# Editing a minibinder against an SRPBCC family protein

The target is an SRPBCC family protein.

Target sequence: MADRTSSSITIEADRAEIMAVIADLESYPSWASGIREVTVEETGPDGRASRARLTFDGGPFSDTVGLAYQWDGDEQVRWELVDKGSVVTGLHGSYRLAPVDGGTEVTYELAVDVRVPMIGMVRRKAEKRIIDSALKGLKRRVEG

Starting binder: DEIDFDNVTKEDVEKFVEEMAETFKDEDDEEENKRFKKELEEMAKHFDDKEYFKYMVTFFRLIV

All structures and outcomes here are computed predictions, and none has been tested in the laboratory.

## Trial 1: R35H/L62E

The starting binder is the first baseline. Its L62, on helix 3, rests against target F56, D57 and S62, while R35, on helix 2, only grazes target M121. R35H/L62E is predicted to be severely damaging.

The binder can no longer be placed reliably on the target. The likelier culprit is L62E, since burying a charge beside an aromatic ring is costly, but the edits are not tested separately. Both are dropped.

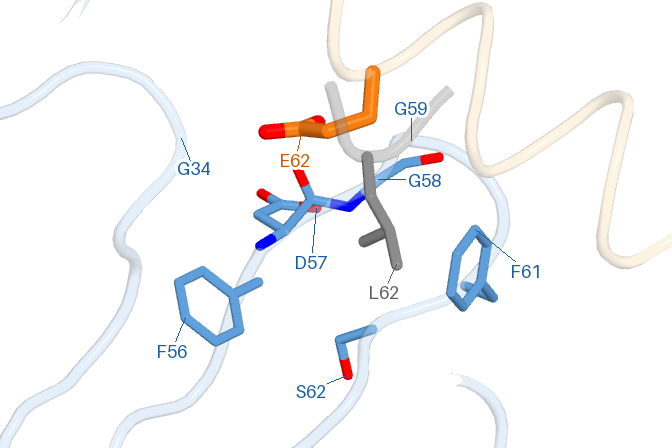
L62E, with the old side chain in gray, the new one in orange, and target residues including F56, D57, F61 and S62 in blue. Throughout, dashed lines are the polar contacts of just the one model drawn; the text follows the consensus of the predictions, so the two can differ.

## Trial 2: F36N/Y52W

Binder F36, on helix 2, touches target M121, V122 and K125, and binder Y52, on helix 3, meets the target loop at V116 and P117. F36N/Y52W is expected to hurt badly.

No dependable complex emerges, so the baseline stands. Asparagine may be too polar for its greasy surroundings, tryptophan may crowd the loop, or both.

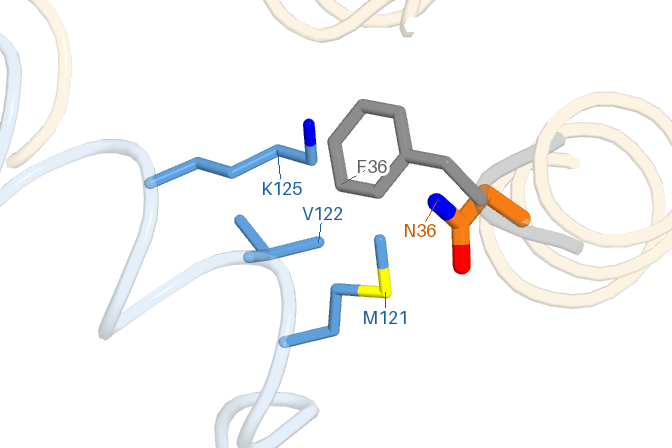
F36N beside target M121, V122 and K125.

## Trial 3: R35Y/F36V

R35Y/F36V changes neighbors on helix 2: R35, at the fringe of target M121, and F36, against target M121, V122 and K125. The pair is predicted to be tolerated, without a gain, and is not kept.

Both new side chains contact target M121. V36 also retains target K125, while binder L40 takes over the contact with target V122. Position 36 apparently can do without a ring, at least when it stays nonpolar and has tyrosine next door.

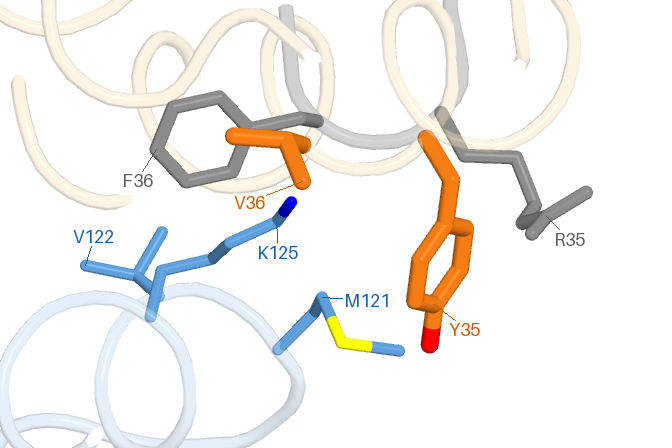
R35Y/F36V with target M121, V122 and K125.

## Trial 4: F24W/M43K

On helix 1, binder F24 lies along target K125, A126 and R129. On helix 2, M43 contacts target I119 and V122. F24W/M43K is computed to be strongly unfavorable and is discarded.

The binder's placement becomes too uncertain to read contacts from. Tryptophan may be too bulky against the target helix, and lysine brings a charge to a nonpolar patch. Either could account for the loss.

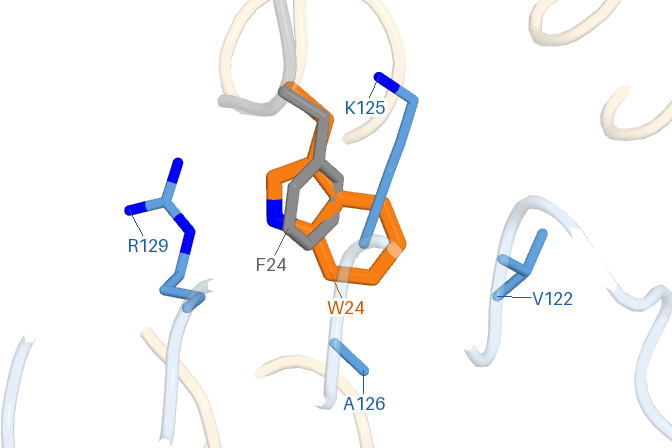
F24W near target V122, K125, A126 and R129.

## Trial 5: R61H

R61H replaces a helix 3 arginine that leans on target F61. The edit is predicted to be harmless but no help, leaving the baseline unchanged.

Histidine keeps that contact and also reaches target G58. Both side chains have a flat group that can lie against a ring, which may make them interchangeable here.

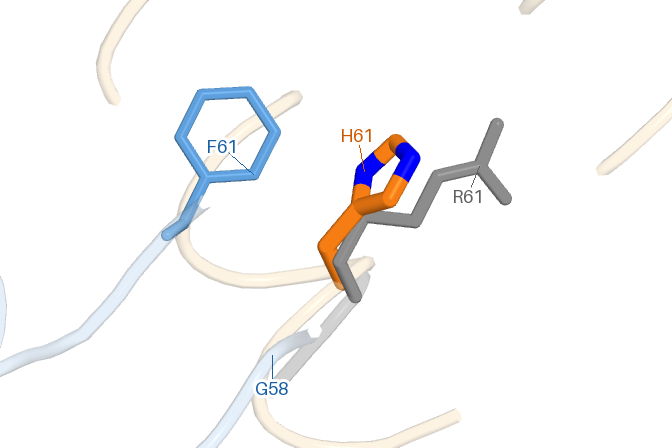
R61H next to target G58 and F61.

## Trial 6: Y52D

Binder Y52 covers target V116 and P117, and Y52D trades its ring for a short acid. This is computed to be favorable, and it becomes the baseline.

D52 touches only target V116. Helix 2 gains contacts: E39 hydrogen-bonds to the backbone of target V122, L40 meets the same valine, and M43 reaches target M118. Meanwhile binder F24, Y55 and M56 lose touch with target A126, V87 and M118, respectively. Removing the ring may let helix 2 settle closer, so the benefit need not come from the charge.

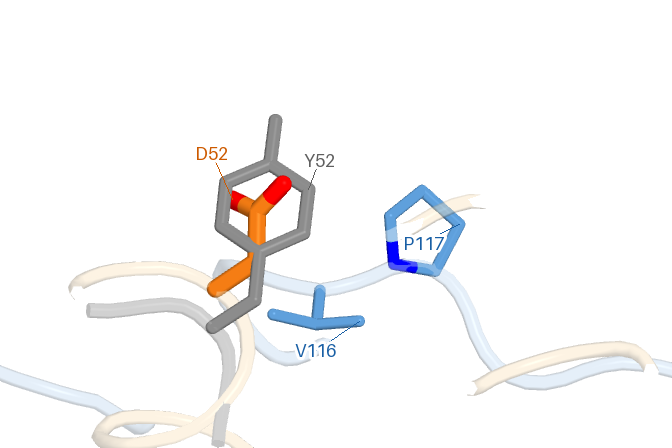
Y52D beside target V116 and P117.

## Trial 7: V64Q

The binder's C-terminal V64 hydrogen-bonds through its backbone to target R129. V64Q is expected to neither help nor hurt, and valine stays.

Glutamine makes only glancing contact with that arginine, suggesting that the terminal interaction contributes little.

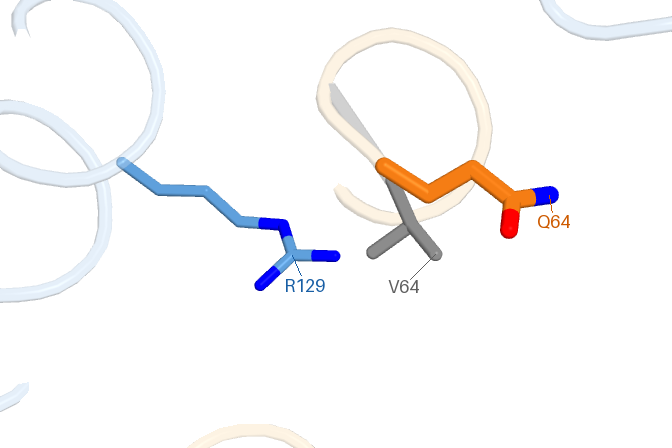
V64Q with target R129.

## Trial 8: E42K/M43Q

On helix 2, E42 skims target I119, while M43 sits among target M118, I119 and V122. E42K/M43Q is computed to be neutral and is not adopted.

K42 remains peripheral. Q43 hydrogen-bonds to the backbone of target P117 and I119 and still touches M118. However, binder E39 loses its bonds to the backbone of target M121 and V122, and binder L40 leaves that valine. The gains and losses plausibly cancel.

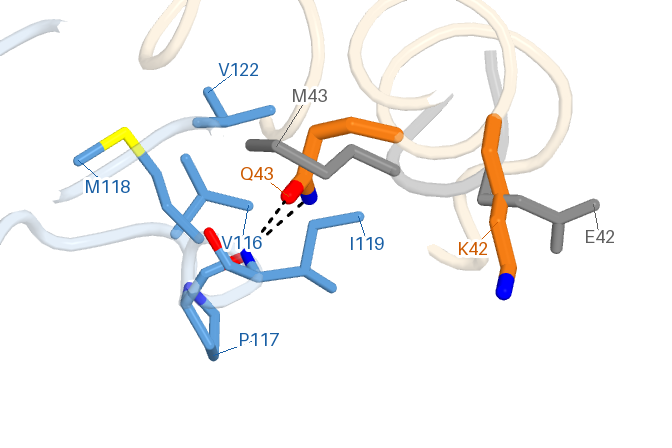
E42K/M43Q along target P117, M118, I119 and V122.

## Trial 9: E39A/M43Q

Binder E39 touches target M121 and hydrogen-bonds to the backbone there and at V122. Binder M43 contacts target M118, I119 and V122. E39A/M43Q is predicted to be advantageous, and both edits join Y52D in the baseline.

Q43 again bonds to the backbone of target P117 and I119, while lying against M118 and I119. A39 retains contact with target M121 and binder E42 closes on target I119, though binder V64 loses its bond to target R129. Residues 39 and 43 may compete to position helix 2, with a small alanine leaving glutamine free to fit the loop. Neither edit is tested alone, so the credit belongs to the pair.

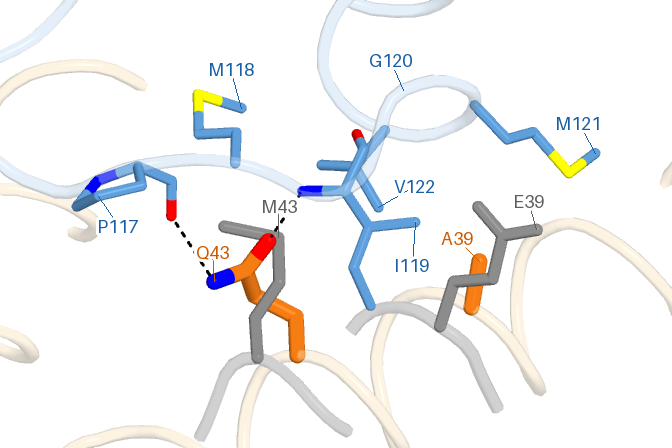
E39A/M43Q beside the target stretch from P117 to V122.

## Trial 10: T58I/V64Q

Binder T58, on helix 3, contacts target F61 and V87, and binder V64 rests on target R129. T58I/V64Q is predicted to be tolerated, with no advantage over the baseline, which stays.

Isoleucine keeps the same partners, while Q64 hardly reaches the arginine. Binder L62 loses target F61, and binder I63 loses its backbone bond to target R129. Extra nonpolar bulk at 58 seems to buy nothing in this pairing.

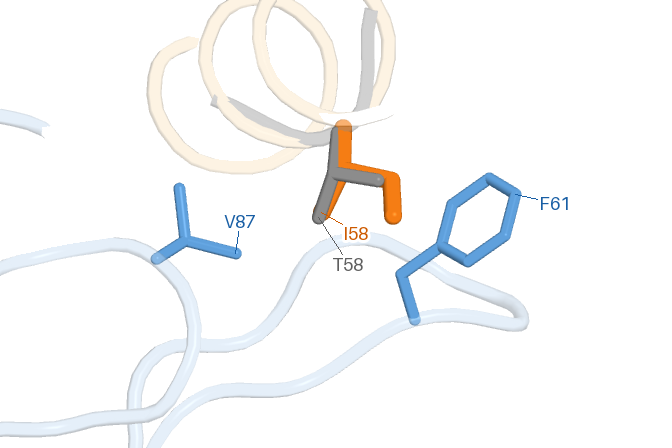
T58I with target F61 and V87.

## Trial 11: K25R

K25R alters a binder loop residue that has no consistent contact with the target. It is computed to make no real difference and is left out.

Arginine finds no lasting partner either, as is reasonable for a charge-preserving swap outside the interface.

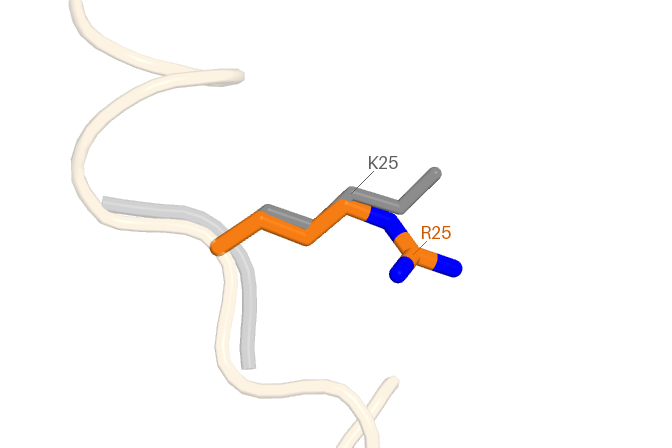
K25R, with no target residue near enough to be drawn.

## Trial 12: I63D

At the end of helix 3, I63 nestles against target A126 and I130, and its backbone hydrogen-bonds to target R129. I63D is predicted to be harmful and is rejected.

The binder shifts. Its new aspartate forms a salt bridge with target R129 and hydrogen bonds with target S33 and S133, but binder F5, R61 and L62 all part from target F61. The polar bonds probably cannot repay the lost nonpolar packing, since those groups already bond well to water.

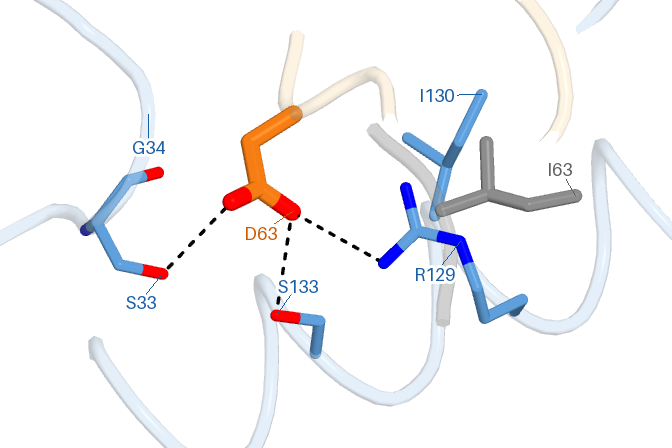
I63D near target S33, R129, I130 and S133, with the old binder overlaid on the new pose.

## Trial 13: E32Q/Y55E

Binder E32, on helix 2, forms a salt bridge with target K125, and Y55, on helix 3, lies over target R115 and V116. E32Q/Y55E is computed to be unfavorable, so neither edit is kept.

Q32 only brushes target M121 and K125. E55 keeps the tyrosine's neighbors, and both it and binder D52 form salt bridges with target R115. These apparently fail to make up for losing the original bridge, the aromatic ring, or both.

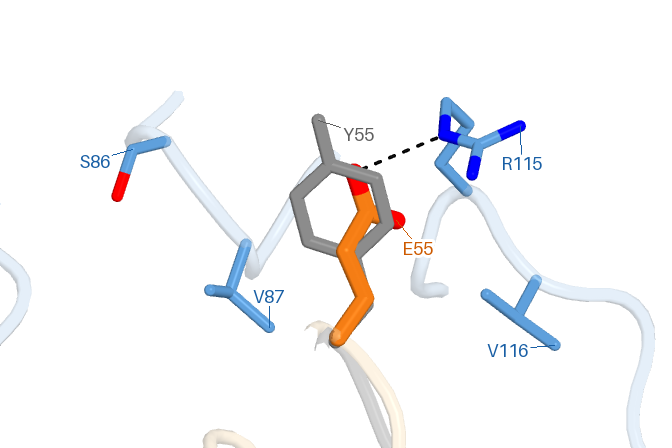
Y55E among target S86, V87, R115 and V116.

## Trial 14: V64Q

V64Q is tried alone on the present baseline, where the valine leans on target R129 without a hydrogen bond. The edit is predicted to be harmless, but brings no gain and is set aside.

Contact with the arginine fades, again suggesting that little depends on this side chain.

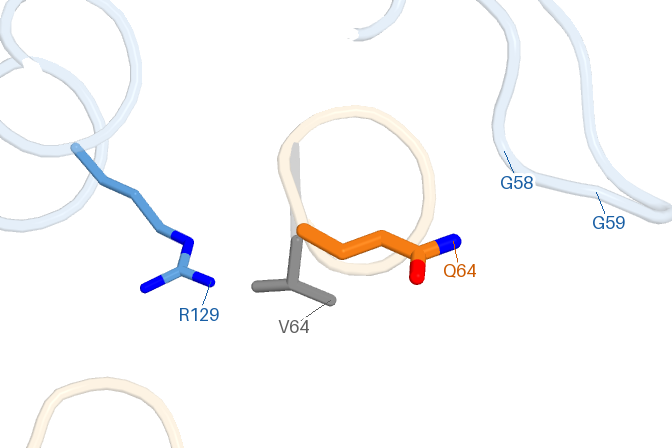
V64Q near target G58, G59 and R129.

## Trial 15: E2K/I63K

Binder E2 sits in a loop with no regular target partner, whereas I63 engages target A126, I130 and R129. E2K/I63K is expected to hurt greatly, and the baseline holds.

K2 stays out of the interface. K63 moves to target S33 and G34, hydrogen-bonding to the serine. Binder F5, R61 and L62 lose target F61, which meets binder K54 and Y55 instead. The resemblance to I63D points to position 63, where a charge of either sign seems a poor substitute for isoleucine, although E2K may contribute.

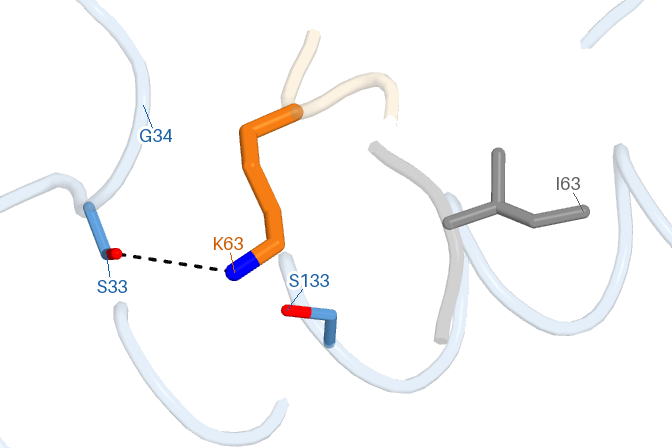
I63K near target S33, G34 and S133, with the old binder overlaid on the new pose.

## Trial 16: T23Y/R35V

On helix 1, T23 now only skirts target R129, while R35 on helix 2 contacts target M121. T23Y/R35V is predicted to be damaging and is not carried forward.

Y23 lies against target R129 and hydrogen-bonds to it through both backbone and side chain, and V35 keeps target M121. Yet binder I63 loses its bond to that arginine, binder V64 loses contact with it, and binder A39 leaves the methionine. Tyrosine may draw the arginine away from helix 3, though the effect of R35V cannot be separated out.

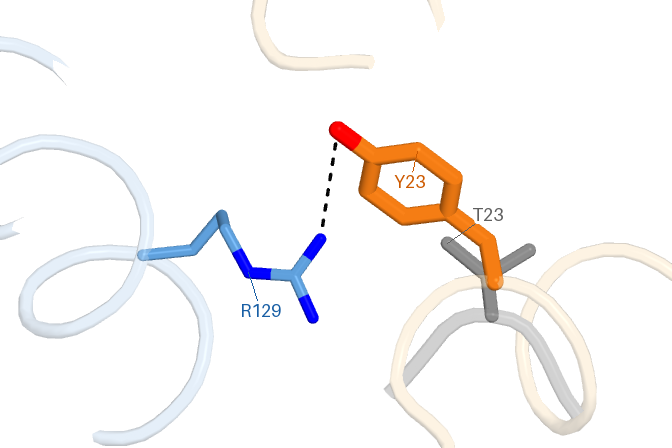
T23Y beside target R129.

## Trial 17: M56F

Binder M56, on helix 3, touches target M118 in the baseline. M56F is predicted to be helpful, and the baseline takes it on.

The ring keeps target M118 and extends to target V116 and V122. Phenylalanine is broader and stiffer than methionine, and it probably fills the nonpolar space between the target's loop and helix more completely.

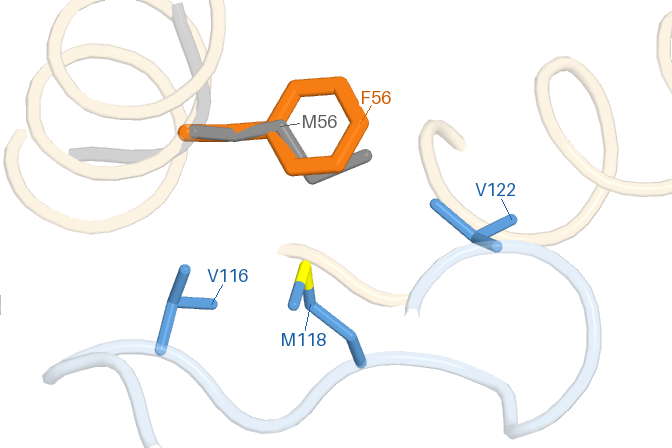
M56F with target V116, M118 and V122.

## Trial 18: T58I/V64Q

T58I/V64Q returns with M56F in place. Binder T58 still meets target F61 and V87, and binder V64 meets target R129. The pair is computed to be neutral and is not retained.

As before, I58 keeps both partners, Q64 has little contact, binder L62 loses target F61, and binder I63 loses its bond to target R129. The nearby new ring does not appear to change what these positions need.

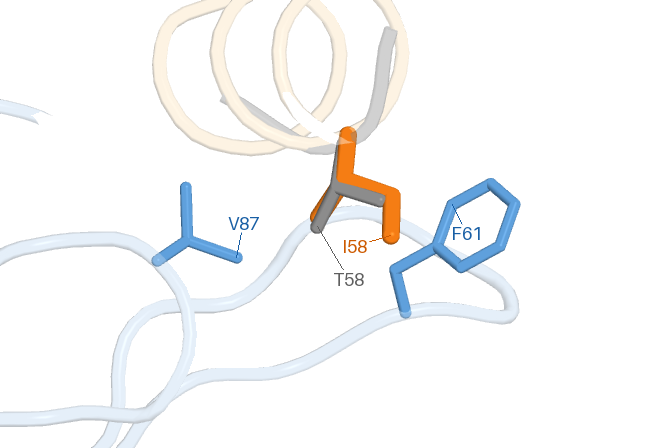
T58I alongside target F61 and V87.

## Trial 19: F5L/F24E

Binder F5, in the N-terminal loop, touches target F61, and binder F24 lies against target K125 and R129. F5L/F24E is predicted to be very harmful and is dropped.

L5 preserves its contact. E24 forms a salt bridge with target R129 but gives up the ring's packing. Farther off, binder F47 and F56 lose target V116, and binder T58 loses target F61. F24E is the likelier cause, though it is not isolated. Lysine and arginine have long hydrocarbon stems, and covering them may matter more here than pairing their charges.

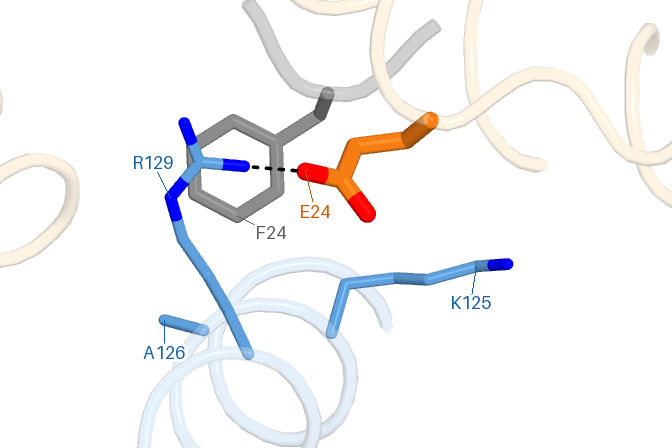
F24E near target K125, A126 and R129.

## The resulting design

The best design carries Y52D, E39A/M43Q and M56F, and is predicted to bind much more tightly than the starting binder.

Final binder: DEIDFDNVTKEDVEKFVEEMAETFKDEDDEEENKRFKKALEEQAKHFDDKEDFKYFVTFFRLIV

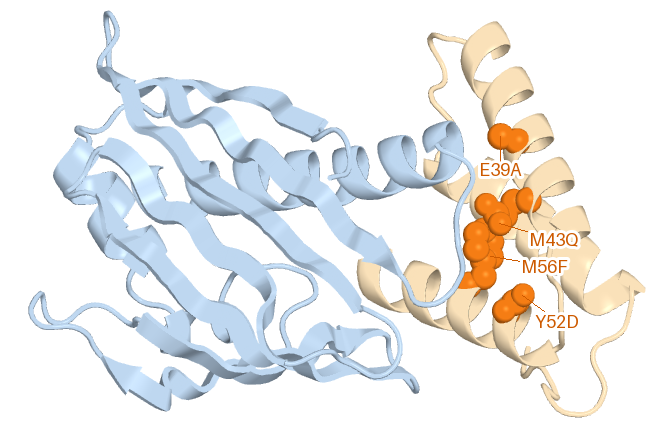
The final complex, with the target in pale blue, the binder in pale orange, and the side chains changed by E39A/M43Q/Y52D/M56F as orange spheres.

## What this target wants from a binder

The predictions favor a nonpolar face on binder helix 3. Its F56, F59 and F60 together cover target V112, V114, V116, M118, V122 and A126. Binder L62 meets the target strands at F56, F61 and S62, and binder I63 meets target A126 and I130. Phenylalanine is preferred to methionine at binder position 56.

Along the target stretch from V116 to V122, they favor a short aspartate over tyrosine at binder position 52, and a glutamine at 43 that bonds to the target backbone, paired with alanine at 39. Less certainly, because these edits came in pairs, they favor keeping the binder's rings at F24 and Y55, a nonpolar residue at 36, and the salt bridge from E32 to target K125. Binder positions 25, 58, 61 and 64 accept the substitutions tried without benefiting.

Above all, the predictions favor keeping charge out of binder position 63, and probably out of 24, 43 and 62. On this target, a new salt bridge is expected to be a poor trade when it costs nonpolar packing.